A nanobody against a CheW-like domain

The target is a CheW-like domain-containing protein from a Candidatus Parcubacteria bacterium. Its site spans strand residues, neighbouring loops and a helix near the C-terminus.

Target sequence: MPIKVYKFILFHLADELWAMPLLPASQFIACEAITLIPGAPKNVLGLVYHGGKIISLLDTSGILSVRAKRANSRTCLVFDYQGDYYGLEVDSGNNTVKSKKIFTDRKKKNFNKYIKINKNKVYILDIETLWQQVKIYD

Starting nanobody: QVQLVESGGGLVRPGGSLRLSCAASGSTFGIAAMGWYRQAPGKQRELVARIITPPLIYYADSVKGRFTISRDNAKNAVYLQMNSLKPEDTAVYYCNALQLGDKPTEYWGQGTQVTVSS

Predicted structure:
């Protein structure tokens, strides 16, 4: 039986290390020229046009209820989810990693899954939970 | 370089339904968002609904639950299903598109009249 190995891309936000499942087209870019959209959903910062692709830029700090750094440069973790491009505004990028096990913090309601890296908890920005936070309908 | 053509307007009784369509033609690469505005006589144009991707949708409070916006990217088209229409929905409805690229550009259609009356 093959052993399940999970792949993650890591990023920094609010002086913490976070993980996201490694999705198609995952990469870090410098986010420039953000186009504001009147009537944008609450958790959407705007749109970015990069490499011929339209990226919906999400307010990662708002979604995770954390305070982002006030940096002059903007780093965005771009990924393809179900055929659409999204970007997470993050403080900085980090490596990809593999993990054999995903843990649950039963004391948290949202974003309660984590992996361990050098015995430290690294919480996962779970795509399904992210999706529920971004669904703004009314 | 982008032309927007609306269709589907008309006269309908209160409680009725209409479906508006808007097709984009020309240099349509990079159209990132499409939507509908409306303008009643003597009023300012207001945003009714806008779609980027299915979870990234806006509705004005006055139409939530009654109107549904959808988009067909392959056809570069946007649709507005309007149910439970009220006399206050009477307006000219305008299709709007935002095209990204070197310089973001907005495009507007000519408008289609929707009249809700007994």

Numbering runs sequentially along each chain, without an antibody scheme. All structures and binding changes here are a computer model's predictions, not measurements.

The starting binder rests its CDR1 on the target's G52 and I54, its CDR3 on T35, L47, Y49 and I54, and its CDR2 on a stretch from the P38 loop to K135 and Y137. Every swap is in the binder, and each variant is built on and compared with the reference, the best design so far.

The L98R variant, in CDR3, underperforms badly in silico. The original leucine only grazes the target's T35, I37 and L47, and with arginine no reliable binding pose emerges. A long, charged side chain is probably hard to accommodate beside these largely nonpolar residues.

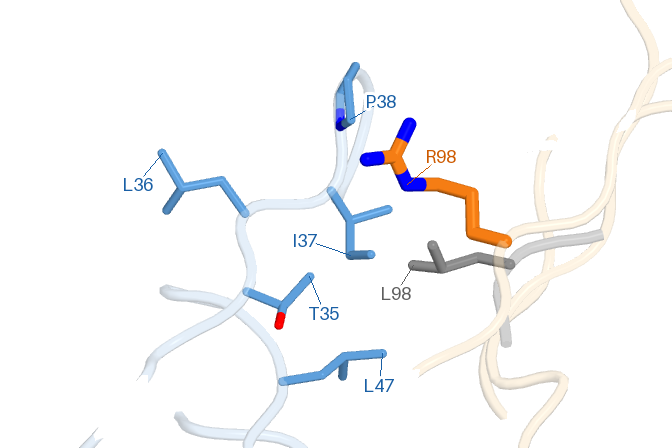
L98R beside target T35, I37 and L47, with the old side chain gray, the new one orange and target residues blue, as in all close-ups. Here and below, any dashes link polar atoms that lie close in one sampled model; the discussion ignores those that don't recur across predictions.

Combining I31F, I57P and G101M, one in each CDR, has a negative predicted effect. The original residues lie at the margins: I31 near the target's I54, I57 near P41 and I136, and G101 near Y49. The variant's pose is uncertain. Proline could distort the CDR2 backbone, but no swap can be singled out.

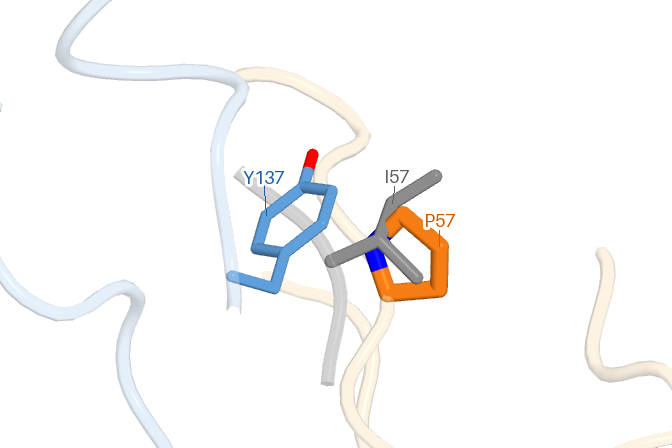
I57P, shown with target Y137.

With P55Q in CDR2, the predicted effect is strongly positive. Proline packs against the target's K135, whereas glutamine hydrogen-bonds to it and lies against Y81, Y86 and W131. Binder T53 also gains contact with target Y86, although binder I52 leaves target L47. Glutamine plausibly suits this spot because it can lie along aromatic rings while offering a polar tip. This variant becomes the reference.

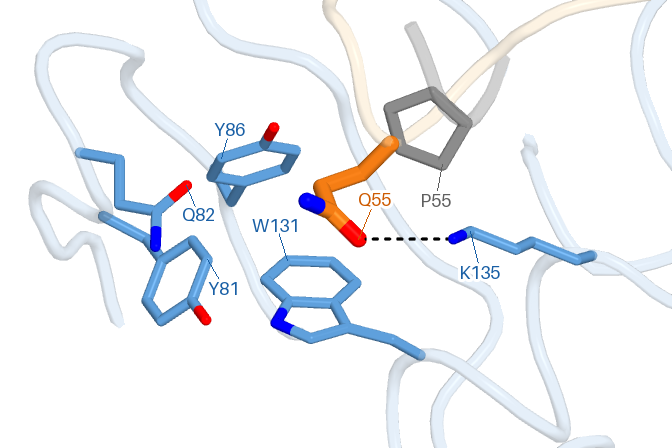
P55Q among target Y81, Y86, W131 and K135.

G30W, in CDR1, underperforms the reference in silico. Glycine hardly reaches the target's I54, while tryptophan packs on Y49, G52 and I54, and binder L100 loses its contact with Y49. The ring may merely compete for surface that CDR3 already covers, or the loop may need glycine's flexibility.

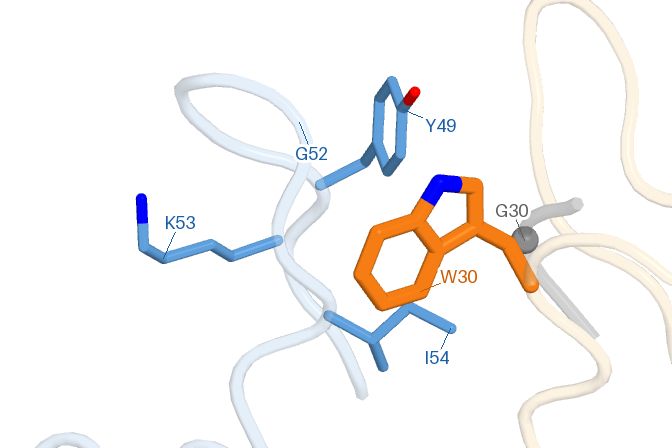
G30W beside target Y49, G52 and I54.

The pair I52L and L98I outperforms in silico and is carried forward. In CDR2, position 52 moves from the target's I37 to its L47; in CDR3, position 98 trades glancing contacts with T35 and L47 for packing on I37. Binder L56 gains target L58, while binder L100 loses target Y49. Since leucine and isoleucine differ only in branching, the gain seems to come from shape, though this variant cannot divide the credit.

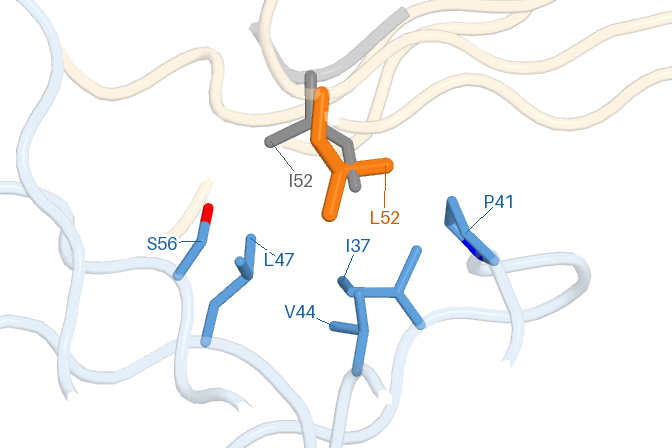
I52L, shown with target I37, V44 and L47.

Next come A32G, Y58S and L100E, whose joint predicted effect is positive. Glycine at CDR1 position 32 largely gives up alanine's packing on the target's I54. In CDR2, tyrosine only brushes target G39 and P41, but serine hydrogen-bonds to the G39 backbone and packs on P41 and D138. In CDR3, glutamate keeps leucine's contacts with target T35, L47 and I54, adds Y49 and hydrogen-bonds to T35. Binder A33 and R50 also settle against target I37, and R50 against G39. Smaller side chains may let the binder sit closer, but the three are not tested separately. All enter the reference.

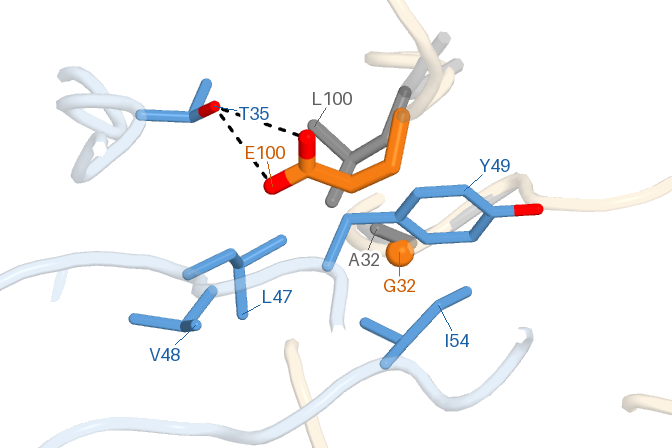
L100E and A32G, shown with target T35, L47, Y49 and I54.

For L56T, I98V and P104A together, the predicted effect is strongly negative. Each shrinks a nonpolar side chain that touches the target: L56 on V44, L58 and Y86, I98 on I37, and P104 on T35. The model finds no dependable pose, perhaps because too much hydrophobic packing disappears at once.

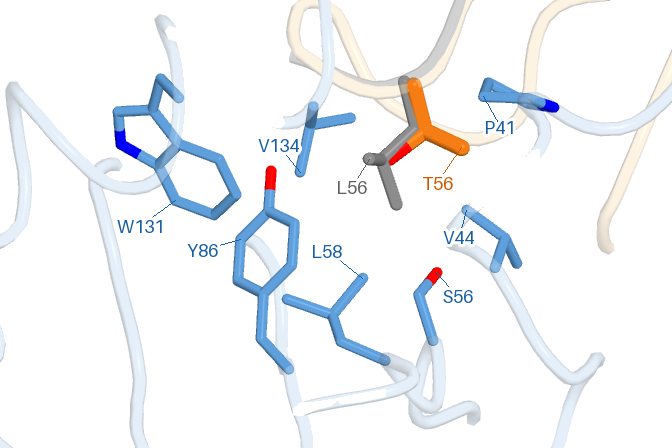
L56T, with the variant laid onto the earlier design's pose, near target V44, L58 and Y86.

Reverting CDR3 position 98 with I98L underperforms in silico. Both residues pack on the target's I37, but with leucine, binder A33 loses I37 and binder R50 loses target G39. This isolates a preference for isoleucine in the present design, possibly because its branching helps seat the neighbouring residues.

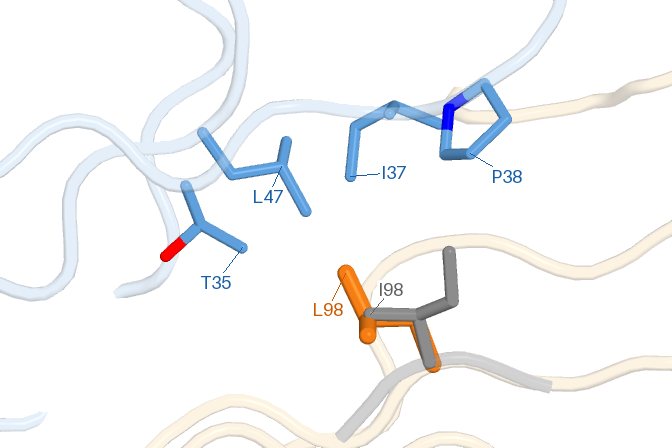
I98L beside target T35, I37 and L47.

L52F, in CDR2, has a large negative predicted effect. Leucine packs on the target's L47, and phenylalanine extends to I37, A40, P41 and V44 as well. Yet binder A33 again loses target I37, and binder R50 loses G39. The ring may act as a wedge, gaining contacts for itself at the expense of the surrounding fit.

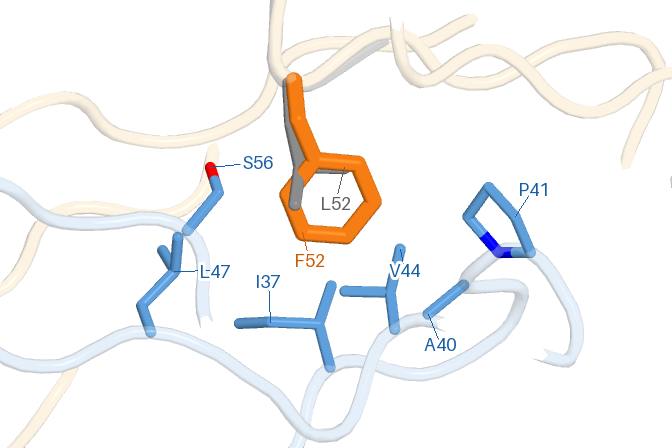
L52F among target I37, A40, P41, V44 and L47.

A variant with G32V, R50L and T53Y falls far behind the reference in silico and has no trustworthy pose. It adds bulk near the target's L47 and I54, removes the arginine that hydrogen-bonds to the target's P38 backbone, and replaces the threonine that packs on target D84 and hydrogen-bonds to Y86. Either crowding or lost hydrogen bonds could be responsible.

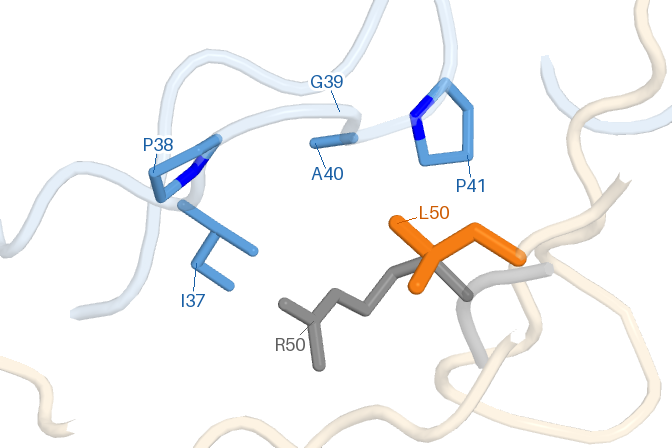
R50L beside target I37, P38 and G39.

The predicted effect of G101V, in CDR3, is neutral. Valine, like glycine, makes only a faint contact with the target's Y49, suggesting a peripheral position with some room to spare. The reference keeps glycine.

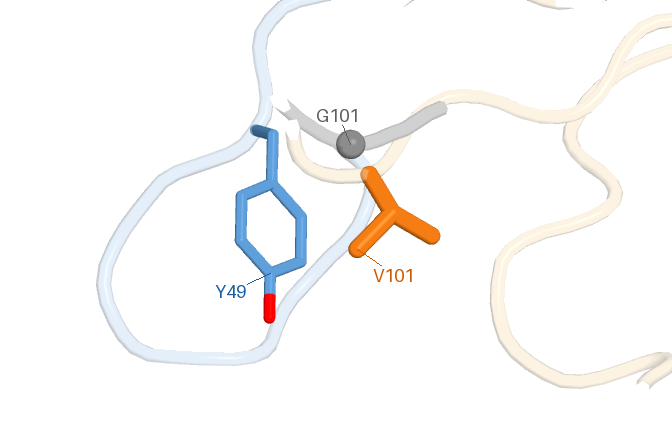
G101V near target Y49.

G32R, L52Y and I98Y together underperform by a wide margin in silico. Arginine now packs on the target's I54, but Y52 leaves target L47 for I37 and P41, and Y98 has no stable contact in place of isoleucine's with I37. Binder A33 and R50 also lose I37, and the binder's own framework L47 loses target G39. Three larger residues seem to disrupt the fit against this loop, in unknown shares.

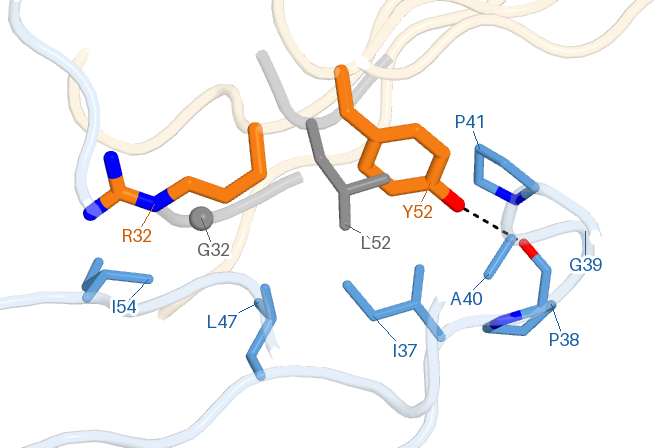
L52Y and G32R, shown with target I37, P41, L47 and I54.

When L52F is joined by G101I and D102K in CDR3, the predicted effect is strongly negative. Phenylalanine spreads over the same target residues as before, I101 packs on target Y49, and position 102 stays clear of the target with either charge. The binder's A33 and R50 lose the same contacts as with L52F alone, and its framework K64 loses a hydrogen bond to the target's D138 backbone. L52F may be sufficient explanation; the other swaps do not rescue it.

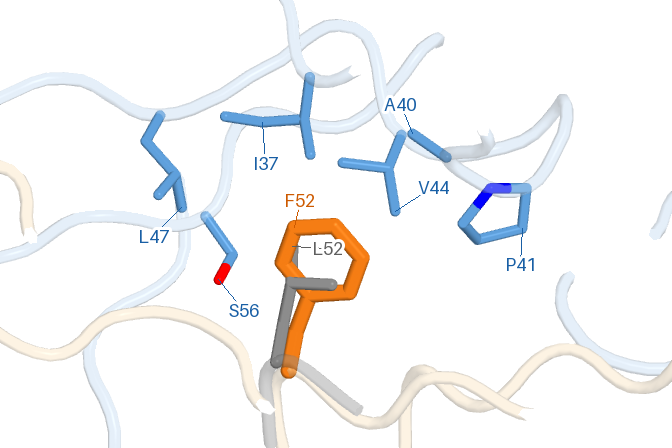
L52F in the triple variant, among target I37, A40, P41, V44 and L47.

The CDR2 set Q55Y, L56M and I57V underperforms in silico. Tyrosine keeps glutamine's packing on the target's Y81 and W131, but loses Y86 and exchanges the hydrogen bond to K135 for one to Q82. Methionine retains leucine's partners and adds target W131 and V134, while position 57 remains marginal. Losing glutamine's contacts may outweigh methionine's reach, though the effects cannot be separated.

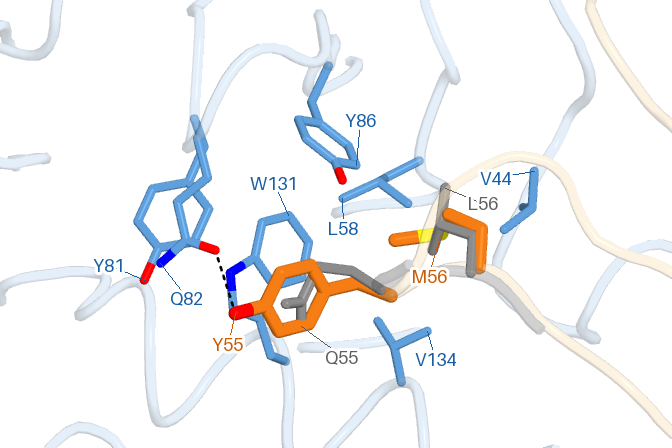
L56M and Q55Y, shown with target V44, L58, Y81, Q82, Y86 and W131.

G30V with R50W carries a large negative predicted effect. Valine adds packing on the target's Y49 and I54. Tryptophan still covers target I37 and G39, but lacks arginine's hydrogen bond to the P38 backbone, and binder K64 loses its bond to target D138. The missing bonds are a plausible cause, although the earlier result with G30W leaves position 30 under suspicion too.

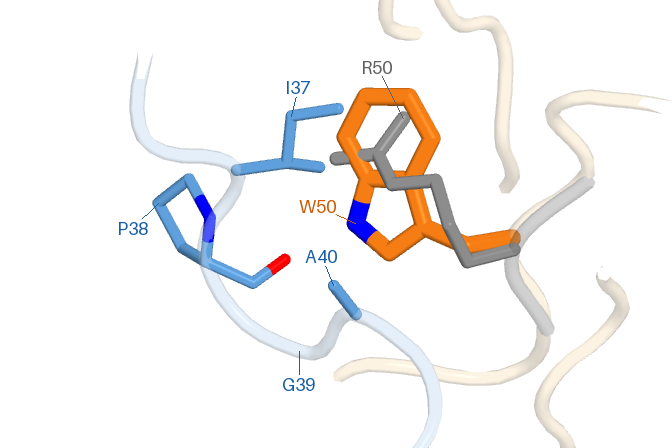
R50W beside target I37, P38 and G39.

S58E, in CDR2, greatly underperforms in silico. Glutamate keeps contact with the target's P41 but loses serine's packing on D138 and hydrogen bond to the G39 backbone. Binder L52 and L56 gain target I37 and V134 respectively, while binder A33 loses I37, and binder L47 and R50 lose G39. A longer, negative side chain probably fits poorly between a backbone loop and the acidic D138.

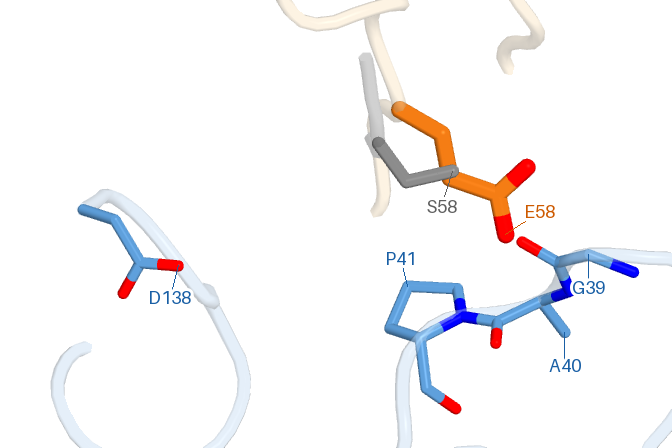
S58E beside target G39, P41 and D138.

For T53I and Q55W, both in CDR2, the predicted effect is strongly negative. The swaps replace the threonine that hydrogen-bonds to the target's Y86 and the glutamine that hydrogen-bonds to its K135, and no convincing pose results. Greater bulk and hydrophobicity apparently cannot stand in for this polar pair.

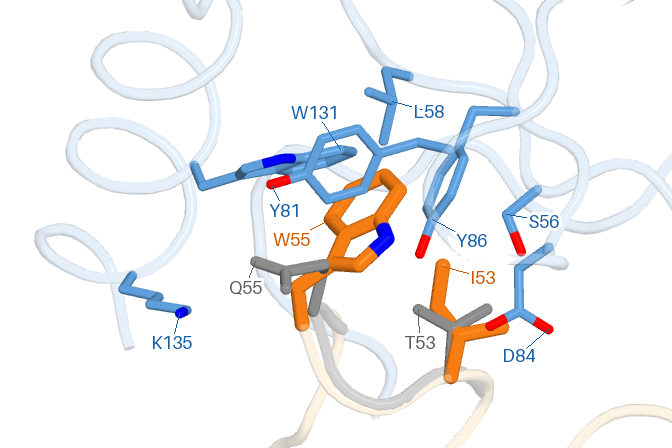
Q55W and T53I, with the variant laid onto the earlier design's pose, near target Y81, D84, Y86, W131 and K135.

The best design overall carries A32G, I52L, P55Q, Y58S, L98I and L100E. It far outperforms the starting nanobody in silico, and its interface is predicted with confidence.

Final sequence: QVQLVESGGGLVRPGGSLRLSCAASGSTFGIGAMGWYRQAPGKQRELVARILTPQLISYADSVKGRFTISRDNAKNAVYLQMNSLKPEDTAVYYCNAIQEGDKPTEYWGQGTQVTVSS

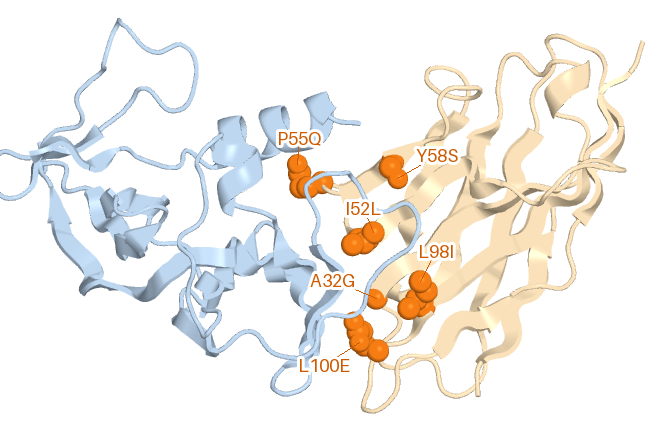
The final complex, with the target pale blue, the binder pale orange and side chains that differ from the start as orange spheres.

The predictions favor a binder in which CDR2 carries much of the interface, with hydrogen-bonding side chains around a compact aliphatic centre. Glutamine at 55 has the clearest support, lying against the target's Y81, Y86 and W131 and bonding to K135. Serine at 58 bonds to the target's G39 backbone and is much preferred to glutamate. The binder's R50, T53 and E100 bond to the target's P38 backbone, Y86 and T35 respectively, though their individual worth is not isolated.

For the nonpolar centre, the predictions favor leucine at 52 against the target's L47 and isoleucine at 98 against its I37, with binder L56 covering target V44, L58 and Y86. They disfavor an aromatic ring at 52, arginine at 98, tryptophan at 30, and combinations that remove the CDR2 hydrogen bonds. Position 101 tolerates valine without benefit. Across this site, extra contact from a larger side chain repeatedly fails to improve predicted binding, and the better designs preserve a close fit against the target's loop from I37 to P41.